User: The target is an enoyl-CoA hydratase from Faecalibacterium, possibly just one domain of it.

Target sequence: MEMSYPPKILHVGDFALFPKTVSASDVTLFAGVSGDMNPLYLNETYGQHSSYKMRLVPSMLIASMMGGAVNRLLRPSSCPVERRFSVRKPMQVGDTLTTRAEVREIDEEKGQVRVELTAYNAAGELVMQGESVEDVRMCRGGEER

Starting minibinder, 63 residues: PRIRVVDLDPASARDNSPLILALARGMDELREPGDEVIVRLGERPAAVRVTEEGRLEITIRFA

In silico complex, binder last:
Amino acid sequence: MEMSYPPKILHVGDFALFPKTVSASDVTLFAGVSGDMNPLYLNETYGQHSSYKMRLVPSMLIASMMGGAVNRLLRPSSCPVERRFSVRKPMQVGDTLTTRAEVREIDEEKGQVRVELTAYNAAGELVMQGESVEDVRMCRGGEER
Amino acid sequence: PRIRVVDLDPASARDNSPLILALARGMDELREPGDEVIVRLGERPAAVRVTEEGRLEITIRFA
Repeated sequence: MEMSYPPKILHVGDFALFPKTVSASDVTLFAGVSGDMNPLYLNETYGQHSSYKMRLVPSMLIASMMGGAVNRLLRPSSCPVERRFSVRKPMQVGDTLTTRAEVREIDEEKGQVRVELTAYNAAGELVMQGESVEDVRMCRGGEER
Repeated sequence: PRIRVVDLDPASARDNSPLILALARGMDELREPGDEVIVRLGERPAAVRVTEEGRLEITIRFA
């Protein structure tokens, strides 16, 4: 059975929010898929005795989760062309990351959108800021059947 | 120089683990403004660098 979603009409200023609590299990799974076994992420005692004084969420995991907000904004699909991220604050395992993804620019000729990404912890502090350029026309899975 | 280049085998493109690990190790190594690790996967470079303000920035090209 084939599933499809209607195309969205996008406007500058459209946004989506994507909250996700980052559990110890999430961090362990990310270590498994990435191979990054840094004890700052995996060992509570090690992290608490580090200069950070906390068990850290890997910044690459945060950046990957911000892609969830892009997908929510640009459903059903888009292909990233380029992403940039600026790390602003360390994040503790167990905290909730809320990512805001907002359409800042639409290039109708290229079929691309530029999305601003801002991610906050539960205390409202900016953890990561970024930008994604997404192809919303040519990267559809159904076109290559 | 404070710029390091990591070349990844394009044949491993179906497994993102080497890219993620190279960027994560770069973030652990970088200390001073201007420091950078460039990770090449074919014509699609990725990088992590320390800005003049002392922040880590990550850039990934996909296409």

Where do they meet?

Model: The binder's strand 4 pairs with the target strand running from V81 to V87. Its helix 1 lies against target F30, S34 and M60, beside a polar loop carrying D36 and N38. Every structure here is computed, as is every verdict on whether a swap helps, hurts or changes nothing. Each mutant is compared with the template, the best design so far.

User: What does A to E at position 24, in helix 1, do?

Model: It is predicted to be tolerated, and the template stays. A24 only grazes target D36. E24 reaches further, hydrogen bonding to target Y41 and the backbone of S59 and M60, and resting against M60. Bringing its negative charge near D36 may cancel those gains.

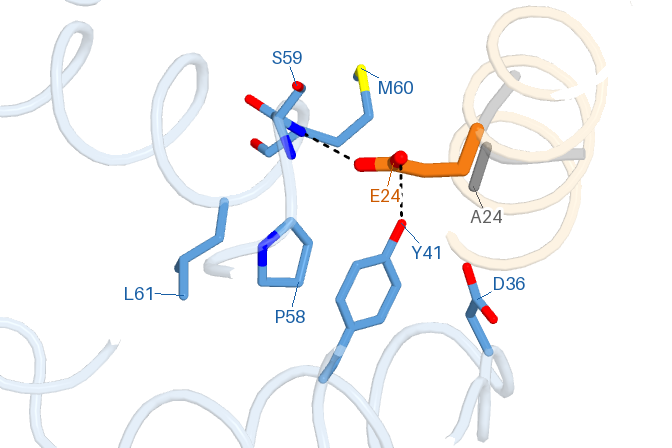
A to E at position 24 near target D36, Y41, S59 and M60, with the old side chain gray, the new one orange and target residues blue. Dashes in these pictures mark polar contacts in a single prediction; the text counts only contacts that most of the models share.

User: And A to L at position 24?

Model: The calculation disfavors it, so A24 stays. No reliable binding arrangement emerges. Perhaps branched, nonpolar leucine suits this partly polar spot less than flexible glutamate, which can hydrogen bond.

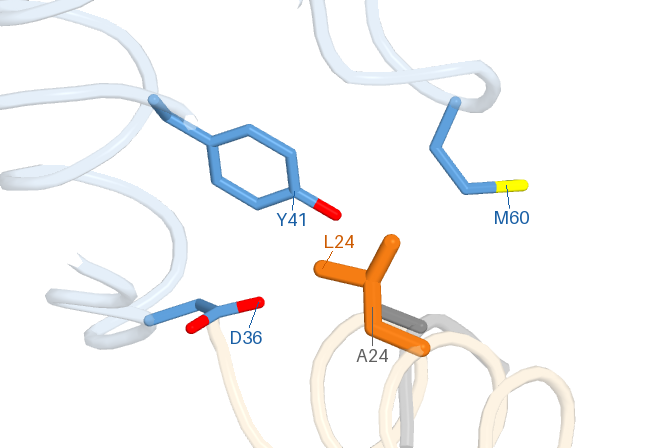
A to L at position 24, with target D36, Y41 and M60.

User: What about E to R at position 57, I to V at position 60 and F to W at position 62?

Model: Together they are expected to hurt, and are dropped. In the template, along strand 4 and the following loop, E57 touches target S86, I60 pairs with R83's backbone, and F62 lies across P80 through R83. The mutant's placement is uncertain, and no single swap can be blamed.

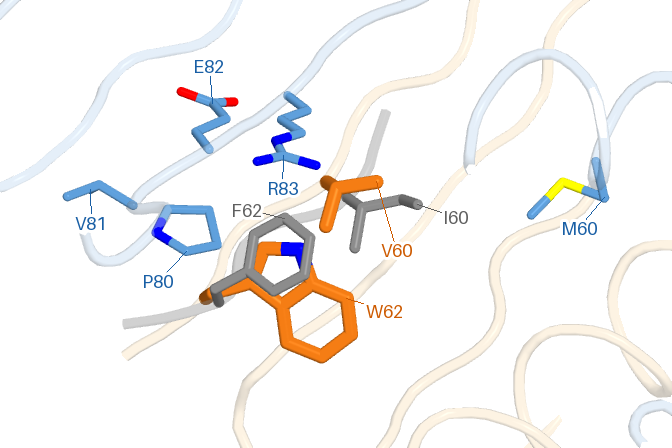
F to W at position 62 and I to V at position 60, overlaid on the template's pose near target M60 and P80 through R83.

User: A to S at position 24, with L to I at position 56?

Model: This pair is predicted to strengthen binding and becomes the template. S24's small hydroxyl hydrogen bonds to target D36. On strand 4, I56 keeps leucine's backbone bond and side-chain contact with target V87, while binder T59 loses touch with E82. The serine bond is a plausible cause, but neither swap is tested alone.

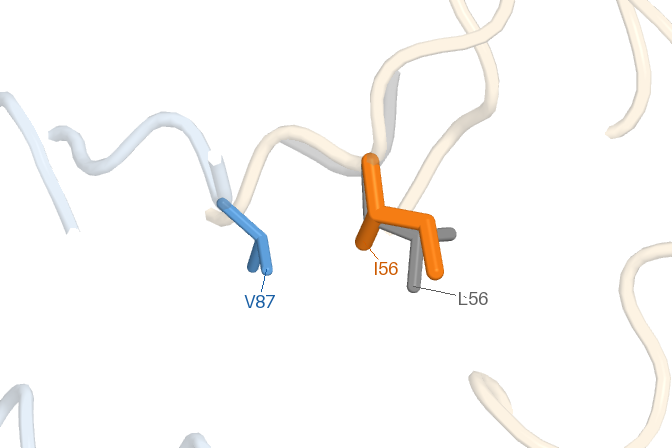
L to I at position 56, beside target V87.

User: L to A at position 21, in helix 1?

Model: The mutant is superior by the score, so A21 is carried forward. L21 leans on target D36, whereas A21 meets S34, which binder I20 lets go. Binder S24 now reaches target M60, and binder R25 contacts D36 and hydrogen bonds to S34's backbone. Removing a greasy side chain from beside an acid seems to let the helix settle differently.

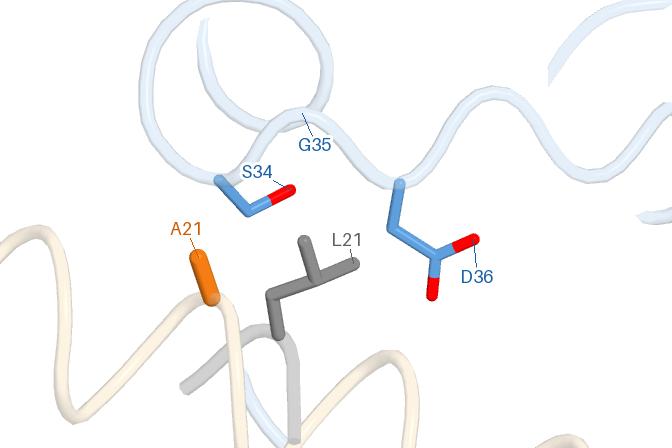
L to A at position 21, with target S34, G35 and D36.

User: E to D at position 57?

Model: The calculation is indifferent, and E57 remains. The shorter acid trades simple contact with target S86 for a hydrogen bond, apparently without net gain.

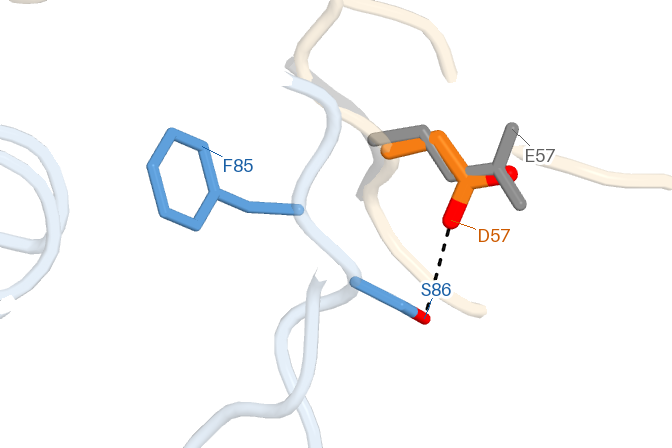
E to D at position 57, with target F85 and S86.

User: How about S to A at position 17, M to I at position 27 and D to N at position 28?

Model: These helix 1 swaps are jointly favored by the calculation, and all enter the template. S17 only brushes target V33, and A17 has no lasting contact. I27 keeps methionine's contact with target M60 but not S59. D28 hydrogen bonds to target N38 and Y41 while sitting near the like-charged D36; neutral N28 keeps those bonds and adds one to D36. Relieved repulsion is a reasonable explanation, though the swaps are not separated.

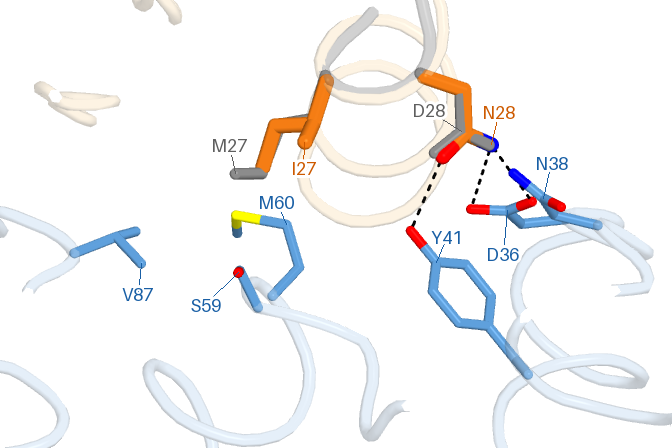
D to N at position 28 and M to I at position 27, near target D36, N38, Y41, S59 and M60.

User: And E to D at position 57 on this template?

Model: Predicted binding is about unchanged, so E57 stays. D57 again hydrogen bonds to target S86, as does binder R55, but binder R61 loses its salt bridge to target E82. These changes may offset each other.

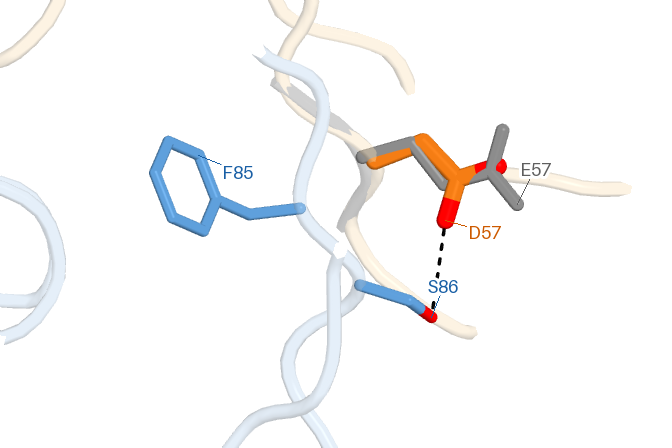
E to D at position 57, beside target F85 and S86.

User: P to S at position 45, in strand 3?

Model: It is predicted to be advantageous and joins the template. Neither residue holds a contact with the target, and binder A63 even loses a backbone bond to target V81, so the interface does not explain this. Serine restores a backbone NH that proline lacks, which might suit the binder's own sheet.

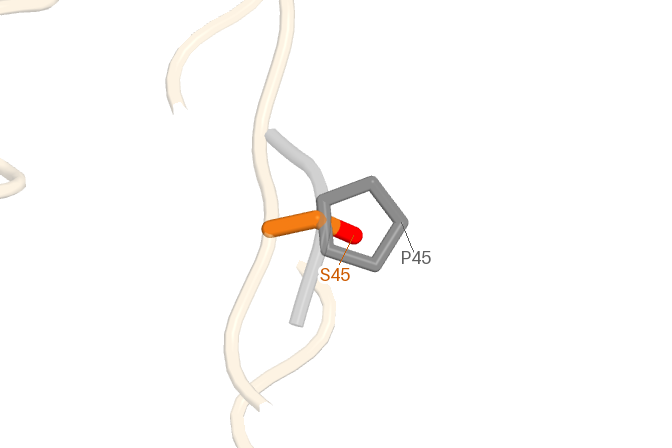
P to S at position 45, with no target residue near enough to draw.

User: N to F at position 28, I to L at position 56 and I to E at position 58?

Model: The combination is predicted to be severely damaging and is discarded. No dependable complex is modelled. Phenylalanine cannot make N28's side-chain hydrogen bonds, and glutamate puts a charge where strand 4's I58 nestles against target M60 and F85. Either could matter, while L56 merely restores the starting residue beside target V87.

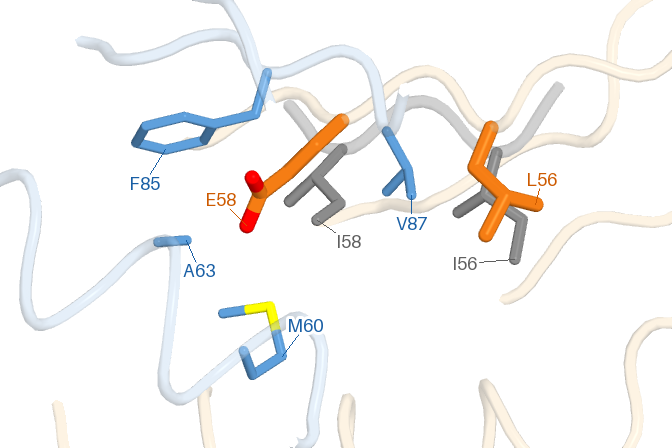
I to E at position 58 and I to L at position 56, overlaid on the template's pose near target M60, A63, F85 and V87.

User: L to M at position 23, in helix 1?

Model: It is expected to make little difference, and L23 is kept. Both side chains rest on target M60, suggesting that either medium-sized hydrophobic residue serves.

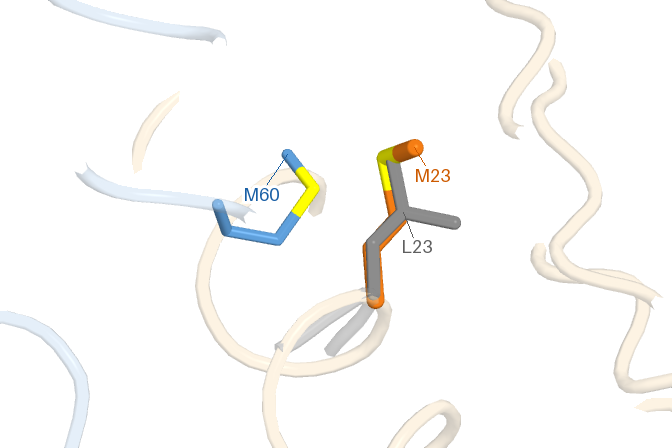
L to M at position 23, beside target M60.

User: I to W at position 58?

Model: This is predicted to weaken binding greatly, so I58 stays. W58 keeps the backbone bond to target F85 and spreads beyond M60 and F85 to S59, A63, V87 and M128. Binder T59 regains E82, but S24 loses target F30, and R25 loses S34 and D36. The large ring probably displaces helix 1, so touching more residues need not mean fitting better.

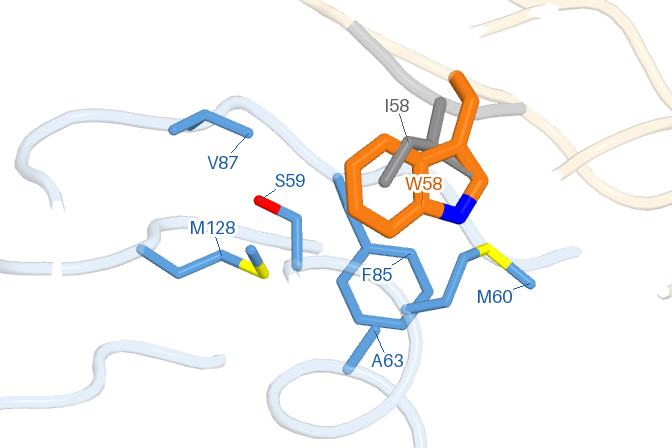
I to W at position 58, among target S59, M60, A63, F85, V87 and M128.

User: S to H at position 24?

Model: It is far inferior by the score, and S24 remains. H24 retains serine's contacts with target F30, D36 and M60, hydrogen bond included, and adds S34, Y41 and P58. However, binder R25 loses D36 and binder N28 loses N38. A rigid ring seems to disturb its neighbors in a space that flexible glutamate could negotiate in the starting design.

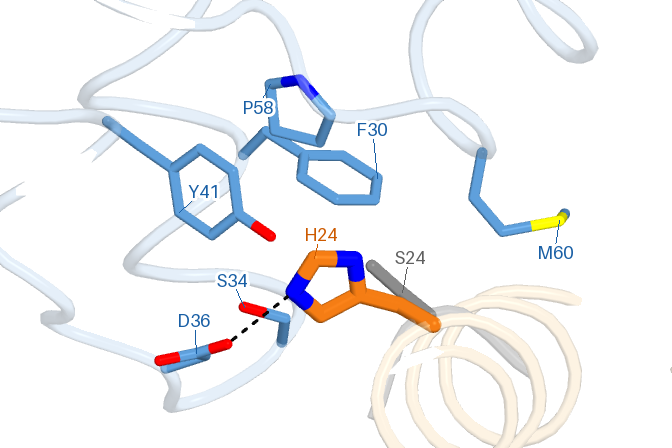
S to H at position 24, among target F30, S34, D36, Y41, P58 and M60.

User: R to Y at position 25, R to H at position 55 and A to M at position 63?

Model: The calculation strongly disfavors the set, and none is kept. Y25 gives up arginine's hold on target S34 and D36. On strand 4, H55 replaces a like-charge encounter with target R88 by a hydrogen bond, and terminal M63 sits more fully against V81. Binder I20 and T59 regain contacts, but A21 loses target S34, and S24 loses F30 and M60. The helix's losses may dominate, though the cause is not isolated.

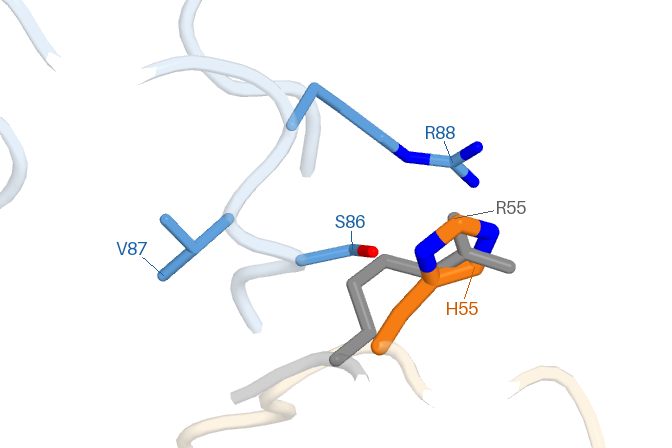
R to H at position 55, with target S86, V87 and R88.

User: I to L at position 27, N to Y at position 28 and E to S at position 57?

Model: They are expected to hurt badly, leaving the template as it is. The mutant cannot be placed with confidence. The template's I27 touches target M60 and its E57 touches S86, but N28's bonds to D36, N38 and Y41 look like the most to lose. Both mutants with an aromatic residue at 28 fare poorly, although each carries other swaps.

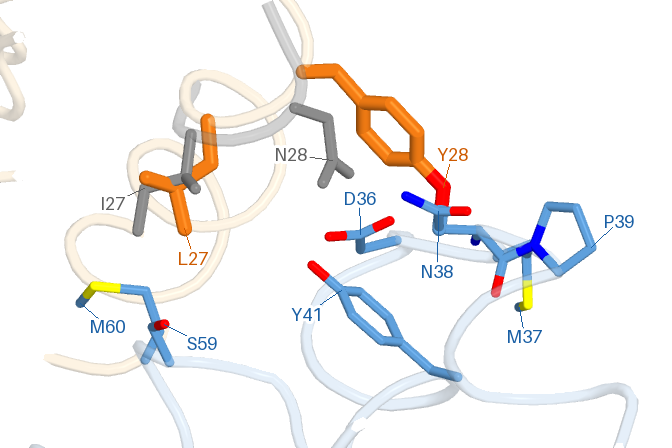
N to Y at position 28 and I to L at position 27, near target D36, N38, Y41 and M60.

User: R to E at position 25?

Model: It is predicted to weaken binding, so R25 stays. E25 only skims target G35 and D36, losing the bond to S34's backbone, and binder S24 loses target F30. Like tyrosine, glutamate lacks the long, positive side chain that appears to suit this acidic loop.

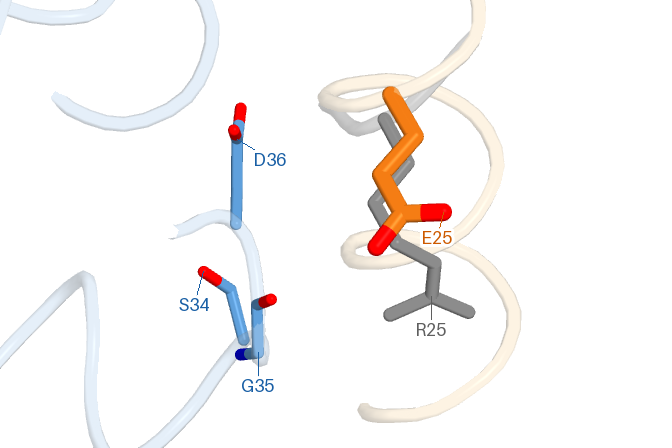
R to E at position 25, with target S34, G35 and D36.

User: Which design comes out best overall?

Model: The template carrying A17, A21, S24, I27, N28, S45 and I56. It is far superior to the start by the score, with a confidently predicted interface.

Final sequence: PRIRVVDLDPASARDNAPLIAALSRGINELREPGDEVIVRLGERSAAVRVTEEGRIEITIRFA

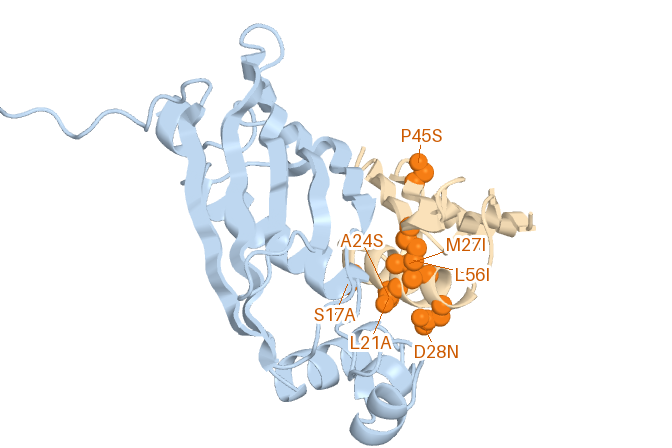
The whole final complex, with the target pale blue, the binder pale orange and side chains that differ from the start as orange spheres.

User: What does this target want from a binder?

Model: The predictions favor a strand and a helix that fit together. Binder positions 56, 58, 60 and 62 pair by backbone with target V87, F85, R83 and V81, and F62 covers P80 through R83. Medium-sized hydrophobic side chains at 20, 23, 27 and 58 gather around target M60. Position 23 accepts leucine or methionine, and 57 accepts either acid.

Facing the loop around target D36, they favor alanine at 21, arginine at 25 and, on evidence from combined swaps, serine at 24 and asparagine at 28. Away from the interface, serine is preferred to proline at 45.

They argue against leucine or histidine at 24, glutamate at 25 and tryptophan at 58, and less certainly against aromatics at 25 or 28 and a charge at 58. Extra contacts from a bulky side chain are not expected to pay when its neighbors lose theirs.